Student: The target is a DUF4440 domain-containing protein from Heligmosomidae.

Target sequence: METFYSSGNIDKLIEYYHPDAVSVDKGRNIAYGIQGIKQMYSKYFGAYGPTKFEVTDEKYQGTEDYLVLHCRCKMESKIQGAEDVRIVSIWKKHDGKWLVYHEEYSDAT

Starting minibinder: SKLQEALDAADDIIEEANEEEVDFDADSENLLYMYILVRAMAYLYSQGFEDSFEDFAEDIEDDAEDLAESFDGELKEKIEKLRDLARELLQ

The two are predicted to dock like this:
Amino acid sequence: METFYSSGNIDKLIEYYHPDAVSVDKGRNIAYGIQGIKQMYSKYFGAYGPTKFEVTDEKYQGTEDYLVLHCRCKMESKIQGAEDVRIVSIWKKHDGKWLVYHEEYSDAT
Amino acid sequence: SKLQEALDAADDIIEEANEEEVDFDADSENLLYMYILVRAMAYLYSQGFEDSFEDFAEDIEDDAEDLAESFDGELKEKIEKLRDLARELLQ
């Protein structure tokens, strides 16, 4: 029962993504398209438990149709411990909505 | 300003989620995306990209409305405040 709500919520999360999106965990994995990204998140969402987040060092570049975001995300998971990642994401306007078109994660340390 | 109030509301949402130590799941990831959208909206406003600013504000209102249904208590109330602020920015 609870799993179905998590599945439904992951369907909402995936709506942030462009149909052709690619998500890269540098040196580890590449998730292609909606199906690949959904599978990637399904693996993460059970491994971390209670987690605190801090987003810092945001830098924006862009125009009316593309936005490039650089940031650092610090995570403190009760299960996995501390992680510190750098993120680059490209947002593209698609049918009047801003969607993640590309994202990359790398160790900030 | 209404934009600064929206930025503050987004900060309050993340602070509350962290204080409650919410699980890392689709709902909390959506909170983080919504927080990013608010900051992206502020950037677009500062650059004079009015059409893009309004598109982000619309996305934030819709996302906050939906996401508020996934939470209770203080966190829900703070998400609803952001929804209302985004709604006002579109007026």

Tutor: Every structure and binding outcome here is computed rather than measured.

Student: If you changed the binder's glutamate 21 to proline and phenylalanine 24 to leucine, what would you anticipate?

Tutor: A large decline in predicted binding. Proline cannot keep Glu21's salt bridges to target Lys52 and Lys78. Leu24 still touches target Phe45, Tyr48 and Phe53 but no longer reaches Met75. Either loss could matter.

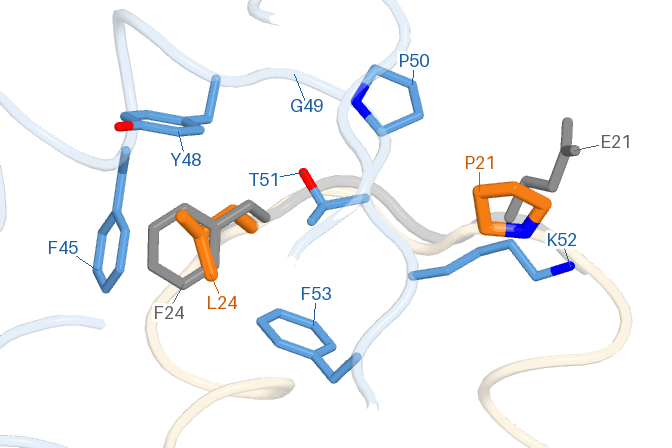
Pro21 and Leu24 near target Phe45, Lys52 and Phe53, with old side chains gray, new ones orange and target residues blue. Dashes in these pictures mark polar contacts in a single prediction; only those that persist from model to model count as bonds in the text.

Student: Are phenylalanine 24 to serine and asparagine 30 to threonine a gain-of-affinity pair?

Tutor: No, they reduce predicted affinity. Small, polar serine gives up the ring's whole hydrophobic cluster and the backbone hydrogen bond to target Gly49. Thr30 keeps target Tyr16 but loses Leu13.

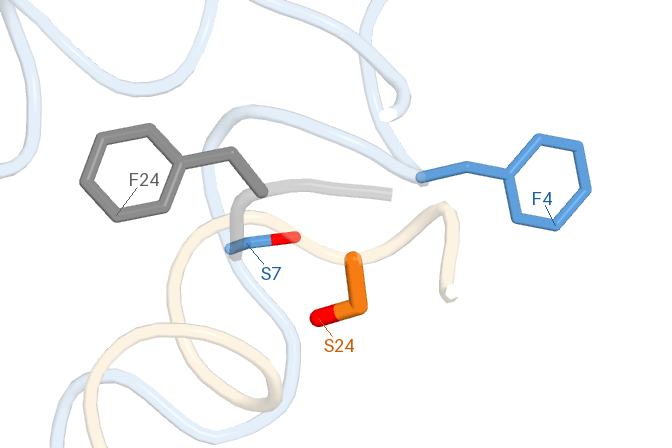
Phenylalanine 24 to serine near target Phe4 and Ser7, with the old binder laid onto the new pose.

Student: True or false: isoleucine 36 to leucine with leucine 44 to tryptophan would boost affinity.

Tutor: False; predicted affinity stays about level. Either side chain at 36 rests on target Leu69. Trp44 reaches target Gln61, Gly62, Thr63 and Leu67, but binder Tyr43 loses Leu67, so the gain may be just a trade.

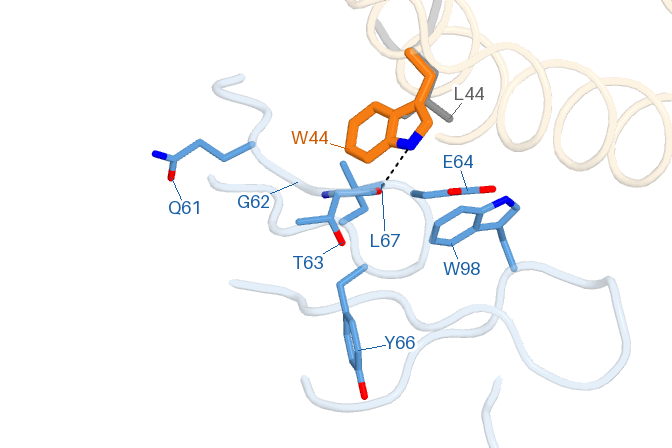
Leucine 44 to tryptophan beside target Gln61, Gly62, Thr63 and Leu67.

Student: Do glutamate 29 to tyrosine and arginine 39 to isoleucine sacrifice binding strength?

Tutor: Yes, predicted strength falls. Tyr29 keeps the glutamate's contacts and adds a hydrogen bond to target Tyr105, though binder Tyr33 loses its bond to target Tyr41. Ile39 touches target Tyr60 but forfeits the salt bridge to Glu58, a plausible cost.

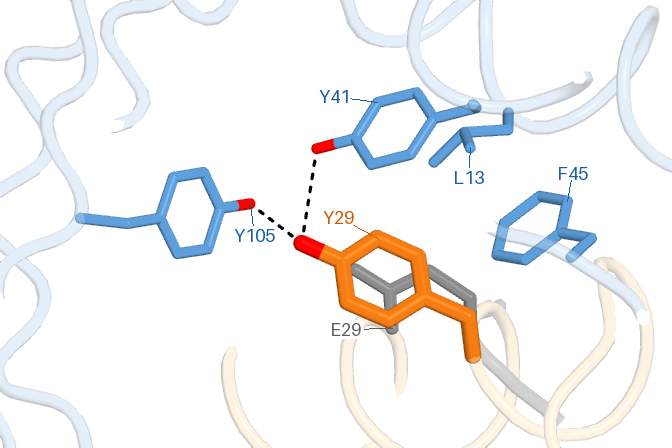
Glutamate 29 to tyrosine among target Leu13, Tyr41, Phe45 and Tyr105.

Student: Suppose the incumbent, our best design so far, acquires asparagine 18 to valine and tyrosine 33 to phenylalanine. Which way does binding move?

Tutor: Sharply downward in the prediction, with no reliable complex. Valine cannot make Asn18's hydrogen bond to the backbone of target Phe53, and phenylalanine lacks the hydroxyl that bonds to target Tyr17, Tyr41 and Glu103. This variant cannot separate the two.

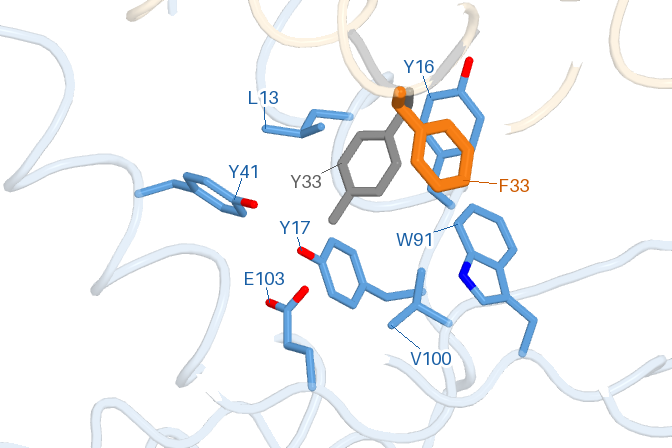
Tyrosine 33 to phenylalanine near target Tyr17, Tyr41 and Glu103, overlaid on the earlier pose.

Student: What would you anticipate from aspartate 27 to tyrosine, leucine 37 to asparagine and leucine 44 to glutamine?

Tutor: A steep predicted decline, and the placement becomes uncertain. In the incumbent, Asp27 hydrogen-bonds to target Asn9, Leu37 lies against Trp91, and Leu44 only grazes Thr63. A polar amide may suit Trp91's nonpolar face poorly.

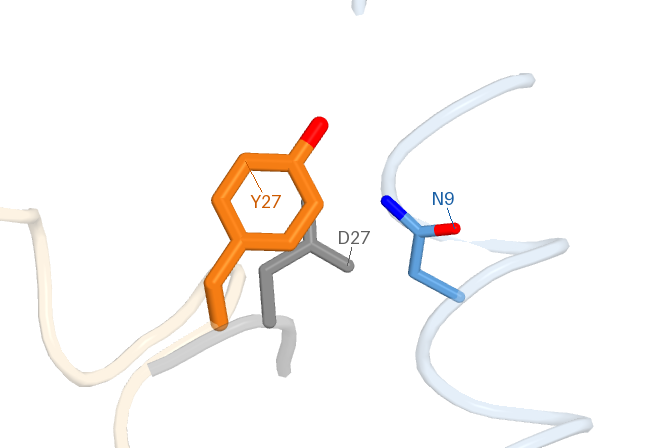
Aspartate 27 to tyrosine beside target Asn9, overlaid on the earlier pose.

Student: Do asparagine 30 to isoleucine and arginine 39 to proline gain affinity?

Tutor: No, predicted affinity drops greatly, without a trustworthy pose. Asn30 normally meets target Leu13 and Tyr16. Proline removes the salt bridge to target Glu58 and probably disrupts the binder's second helix.

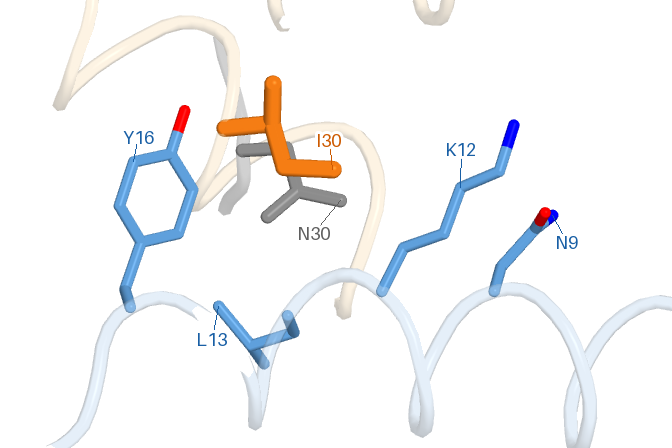
Asparagine 30 to isoleucine near target Leu13 and Tyr16, overlaid on the earlier pose.

Student: True or false: glutamate 29 to glutamine with isoleucine 36 to valine would raise affinity.

Tutor: False; predicted affinity goes far down, and no dependable pose emerges. Glutamine removes the charge from a hydrogen bond to target Tyr41, and valine offers target Leu69 less surface. Such modest changes don't readily explain so large a fall.

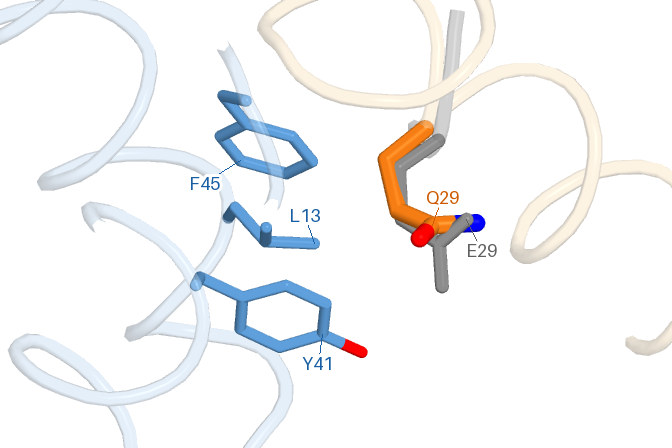
Glutamate 29 to glutamine near target Leu13, Tyr41 and Phe45, overlaid on the earlier pose.

Student: Do aspartate 25 to asparagine and tyrosine 43 to tryptophan sacrifice strength?

Tutor: No, predicted strength improves, and this becomes the incumbent. Trp43 keeps target Tyr60 and Leu67 while its broader ring also covers Gln61 and Gly62. Neutral Asn25 settles against target Phe45, which aspartate only brushed, and binder Ala26 gains a backbone hydrogen bond to target Ser7. Both substitutions may contribute.

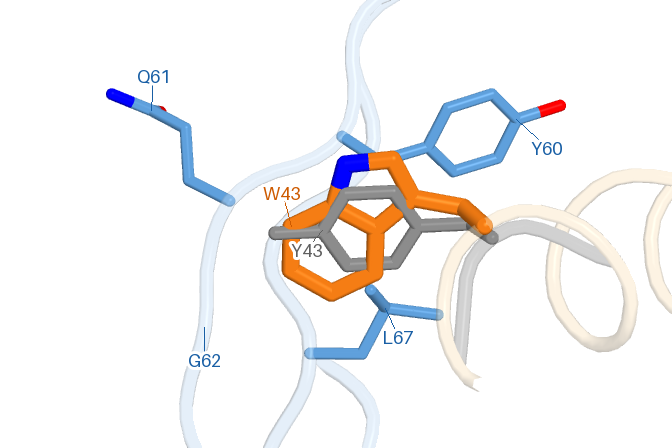
Tyrosine 43 to tryptophan against target Tyr60, Gln61, Gly62 and Leu67.

Student: If the incumbent acquires leucine 44 to histidine and aspartate 55 to serine, where does binding go?

Tutor: Far downward in the prediction, with no credible pose. Serine cannot keep Asp55's salt bridge to target Lys93, and histidine adds polarity where Leu44 hardly meets the target. The cause is unclear.

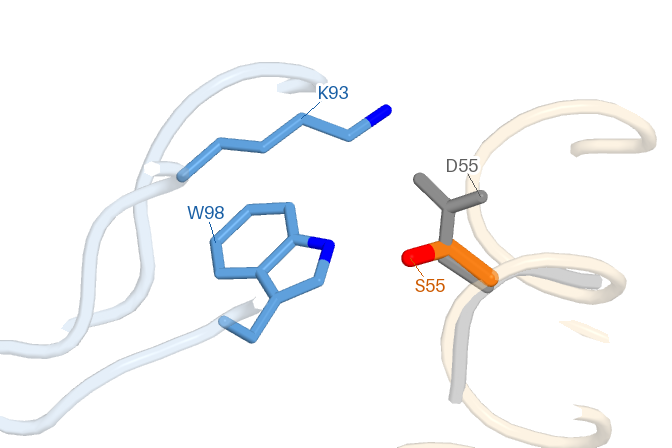
Aspartate 55 to serine near target Lys93 and Trp98, overlaid on the earlier pose.

Student: What would you anticipate from glutamine 4 to aspartate, asparagine 18 to valine and glutamate 21 to aspartate?

Tutor: A large predicted decline. Position 4 has no lasting target contact either way. Val18 loses target Lys52 and the hydrogen bond to Phe53, while the shorter Asp21 pairs with Lys78 but not Lys52. Both variants carrying Val18 fare badly, which makes it a suspect.

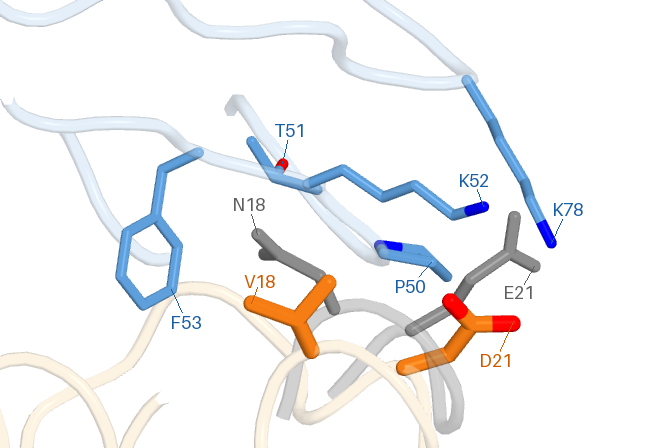
Val18 and Asp21 near target Lys52, Phe53 and Lys78.

Student: Are serine 28 to phenylalanine and tryptophan 43 to isoleucine a gain-of-affinity pair?

Tutor: No, they lower predicted affinity. Phe28 touches target Phe53, as serine does. Ile43 keeps only target Tyr60, surrendering Gln61, Gly62 and Leu67, which suggests that this patch favors a broad ring.

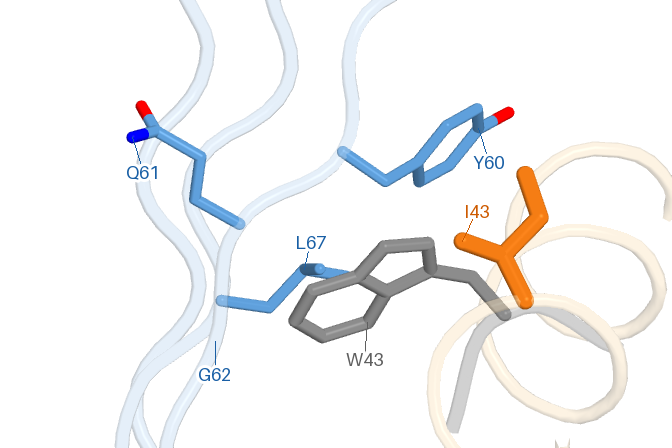
Tryptophan 43 to isoleucine beside target Tyr60, Gln61, Gly62 and Leu67.

Student: True or false: tyrosine 33 to phenylalanine with serine 52 to alanine would boost affinity.

Tutor: True, predicted affinity goes up, and both are carried forward. Phe33 loses the hydrogen bonds to target Tyr17 and Glu103 but nestles among Leu13, Tyr16, Tyr17, Trp91 and Val100, so packing seems to matter more than the hydroxyl. Ala52 trades a hydrogen bond to target Glu64's backbone for contact with Trp98. Phe33's earlier failure now points further toward its partner, Val18.

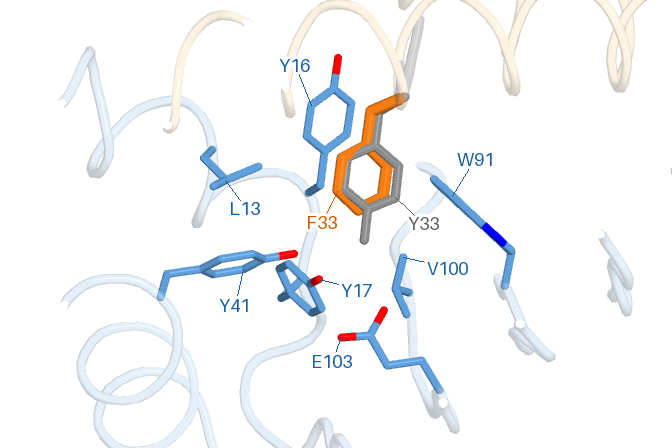
Tyrosine 33 to phenylalanine among target Leu13, Tyr16, Tyr17, Trp91 and Val100.

Student: Do asparagine 18 to tyrosine and tyrosine 35 to glutamate sacrifice strength?

Tutor: Yes, predicted strength suffers. Tyr18 touches target Thr51, Lys52 and Lys78 but loses the hydrogen bond to Phe53. Its bulk may also displace binder Glu21, whose salt bridge to target Lys52 disappears. Charged Glu35 abandons hydrophobic target Val55.

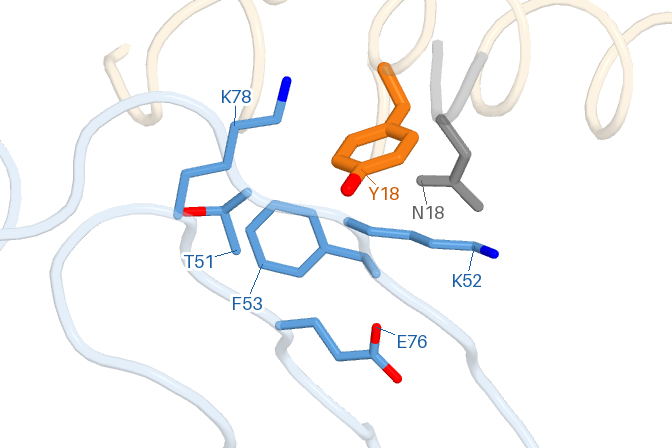
Asparagine 18 to tyrosine near target Thr51, Lys52, Phe53 and Lys78.

Student: Suppose the incumbent acquires valine 22 to methionine, aspartate 27 to tyrosine and glutamate 50 to lysine. Which way does binding move?

Tutor: Probably nowhere; the prediction stays flat, so the incumbent stands. Position 22 bonds to target Thr51 through its backbone, which methionine preserves. Position 50 only skims target Glu64 with either charge. Tyr27 loses the hydrogen bond to target Asn9 with no evident net cost.

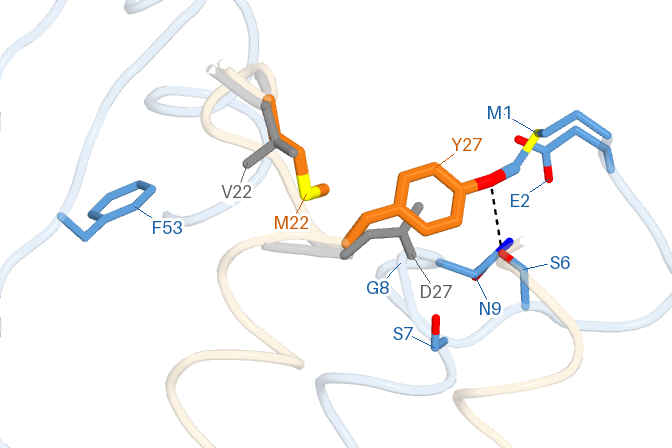
Met22 and Tyr27 with target Gly8, Asn9 and Phe53.

Student: What would you anticipate from aspartate 55 to serine, phenylalanine 56 to methionine and aspartate 59 to glutamine?

Tutor: A predicted improvement, giving a new incumbent. Ser55 loses the salt bridge to target Lys93 but still hydrogen-bonds to Trp98. Met56 keeps Trp98 and releases Leu67. The longer Gln59 rests on Trp98 and bonds to its backbone, where aspartate scarcely reached. No one substitution can take the credit, but the salt bridge looks dispensable here.

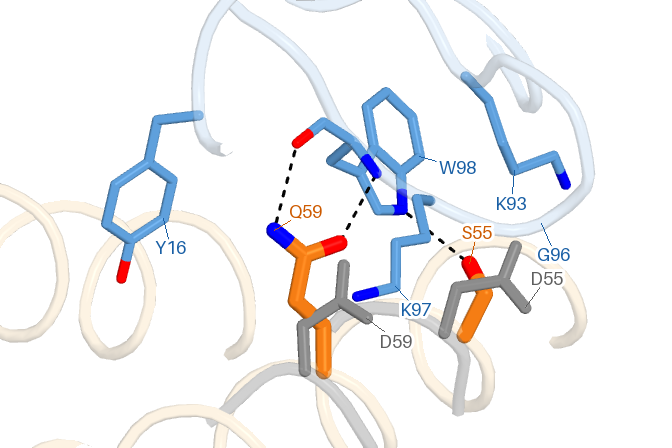
Ser55 and Gln59 near target Lys93, Lys97 and Trp98.

Student: Do glutamate 21 to glutamine, alanine 26 to leucine and isoleucine 36 to valine gain affinity?

Tutor: No, they reduce predicted affinity. Neutral Gln21 forms no salt bridge with target Lys52 or Lys78. Leu26 loses target Gly8 and the backbone bond to Ser7, perhaps through crowding. Val36 still meets target Leu69.

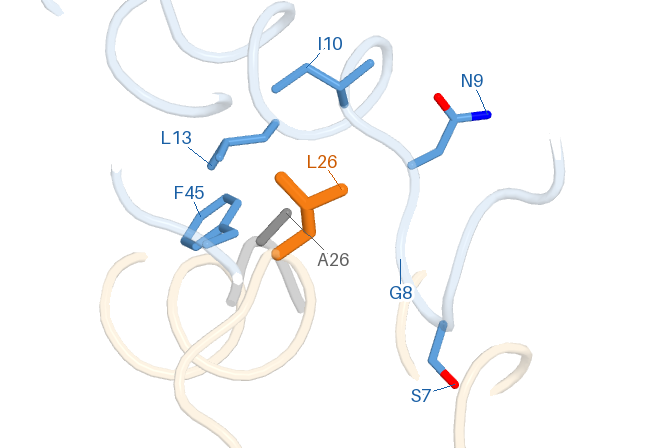
Alanine 26 to leucine among target Ser7, Gly8, Asn9, Ile10, Leu13 and Phe45.

Student: True or false: asparagine 25 to aspartate with methionine 34 to arginine would boost affinity.

Tutor: False; predicted affinity falls steeply, leaving no convincing pose. Asn25 hydrogen-bonds to target Ser6's backbone and touches Ser7 and Phe45. Yet the starting design holds its pose with Asp25, so arginine may be involved, perhaps by disturbing the binder's fold, since Met34 only brushes target Tyr16.

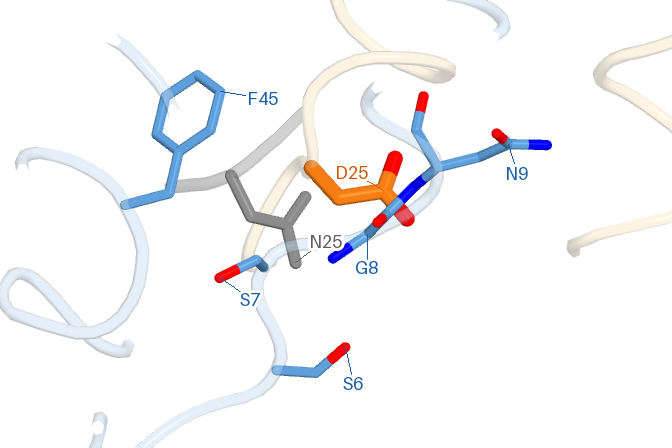
Asparagine 25 to aspartate near target Ser6, Ser7 and Phe45, overlaid on the earlier pose.

Student: Which design comes out best?

Tutor: The incumbent, carrying Asn25, Phe33, Trp43, Ala52, Ser55, Met56 and Gln59. Its predicted binding is far better than the starting design's, and its interface is modelled with confidence.

Final sequence: SKLQEALDAADDIIEEANEEEVDFNADSENLLFMYILVRAMAWLYSQGFEDAFESMAEQIEDDAEDLAESFDGELKEKIEKLRDLARELLQ

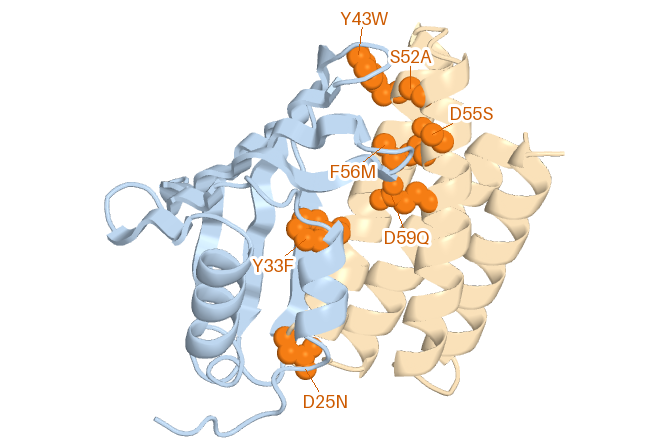
The final complex, with the target pale blue, the binder pale orange and side chains that differ from the start as orange spheres.

Student: So what does this target want from a binder?

Tutor: The substitutions came in groups, so each preference is an inference. The predictions favor aromatic anchors: binder Phe24 against target Phe45, Tyr48, Phe53 and Met75; binder Phe33 among target Leu13, Tyr16 and Trp91; and binder Trp43 across target Tyr60 to Gly62 and Leu67. Between them, binder Tyr35, Ile36 and Leu37 cover target Val55, Leu69 and Trp91.

They also favor well-placed polar groups: binder Asn18 for target Phe53's backbone, Glu21 for target Lys52 and Lys78, Glu29 for target Tyr41, and Arg39 for target Glu58. Binder Asn25 and a small Ala26 fit the target loop around Ser7, while neutral binder residues at 52, 55, 56 and 59 surround target Trp98.

Binder positions 22, 27 and 50 look tolerant. The predictions argue against shrinking the rings at 24 or 43, replacing Asn18 or Glu21, adding bulk at 26, or putting proline or new polar groups into the hydrophobic stretch of the second helix.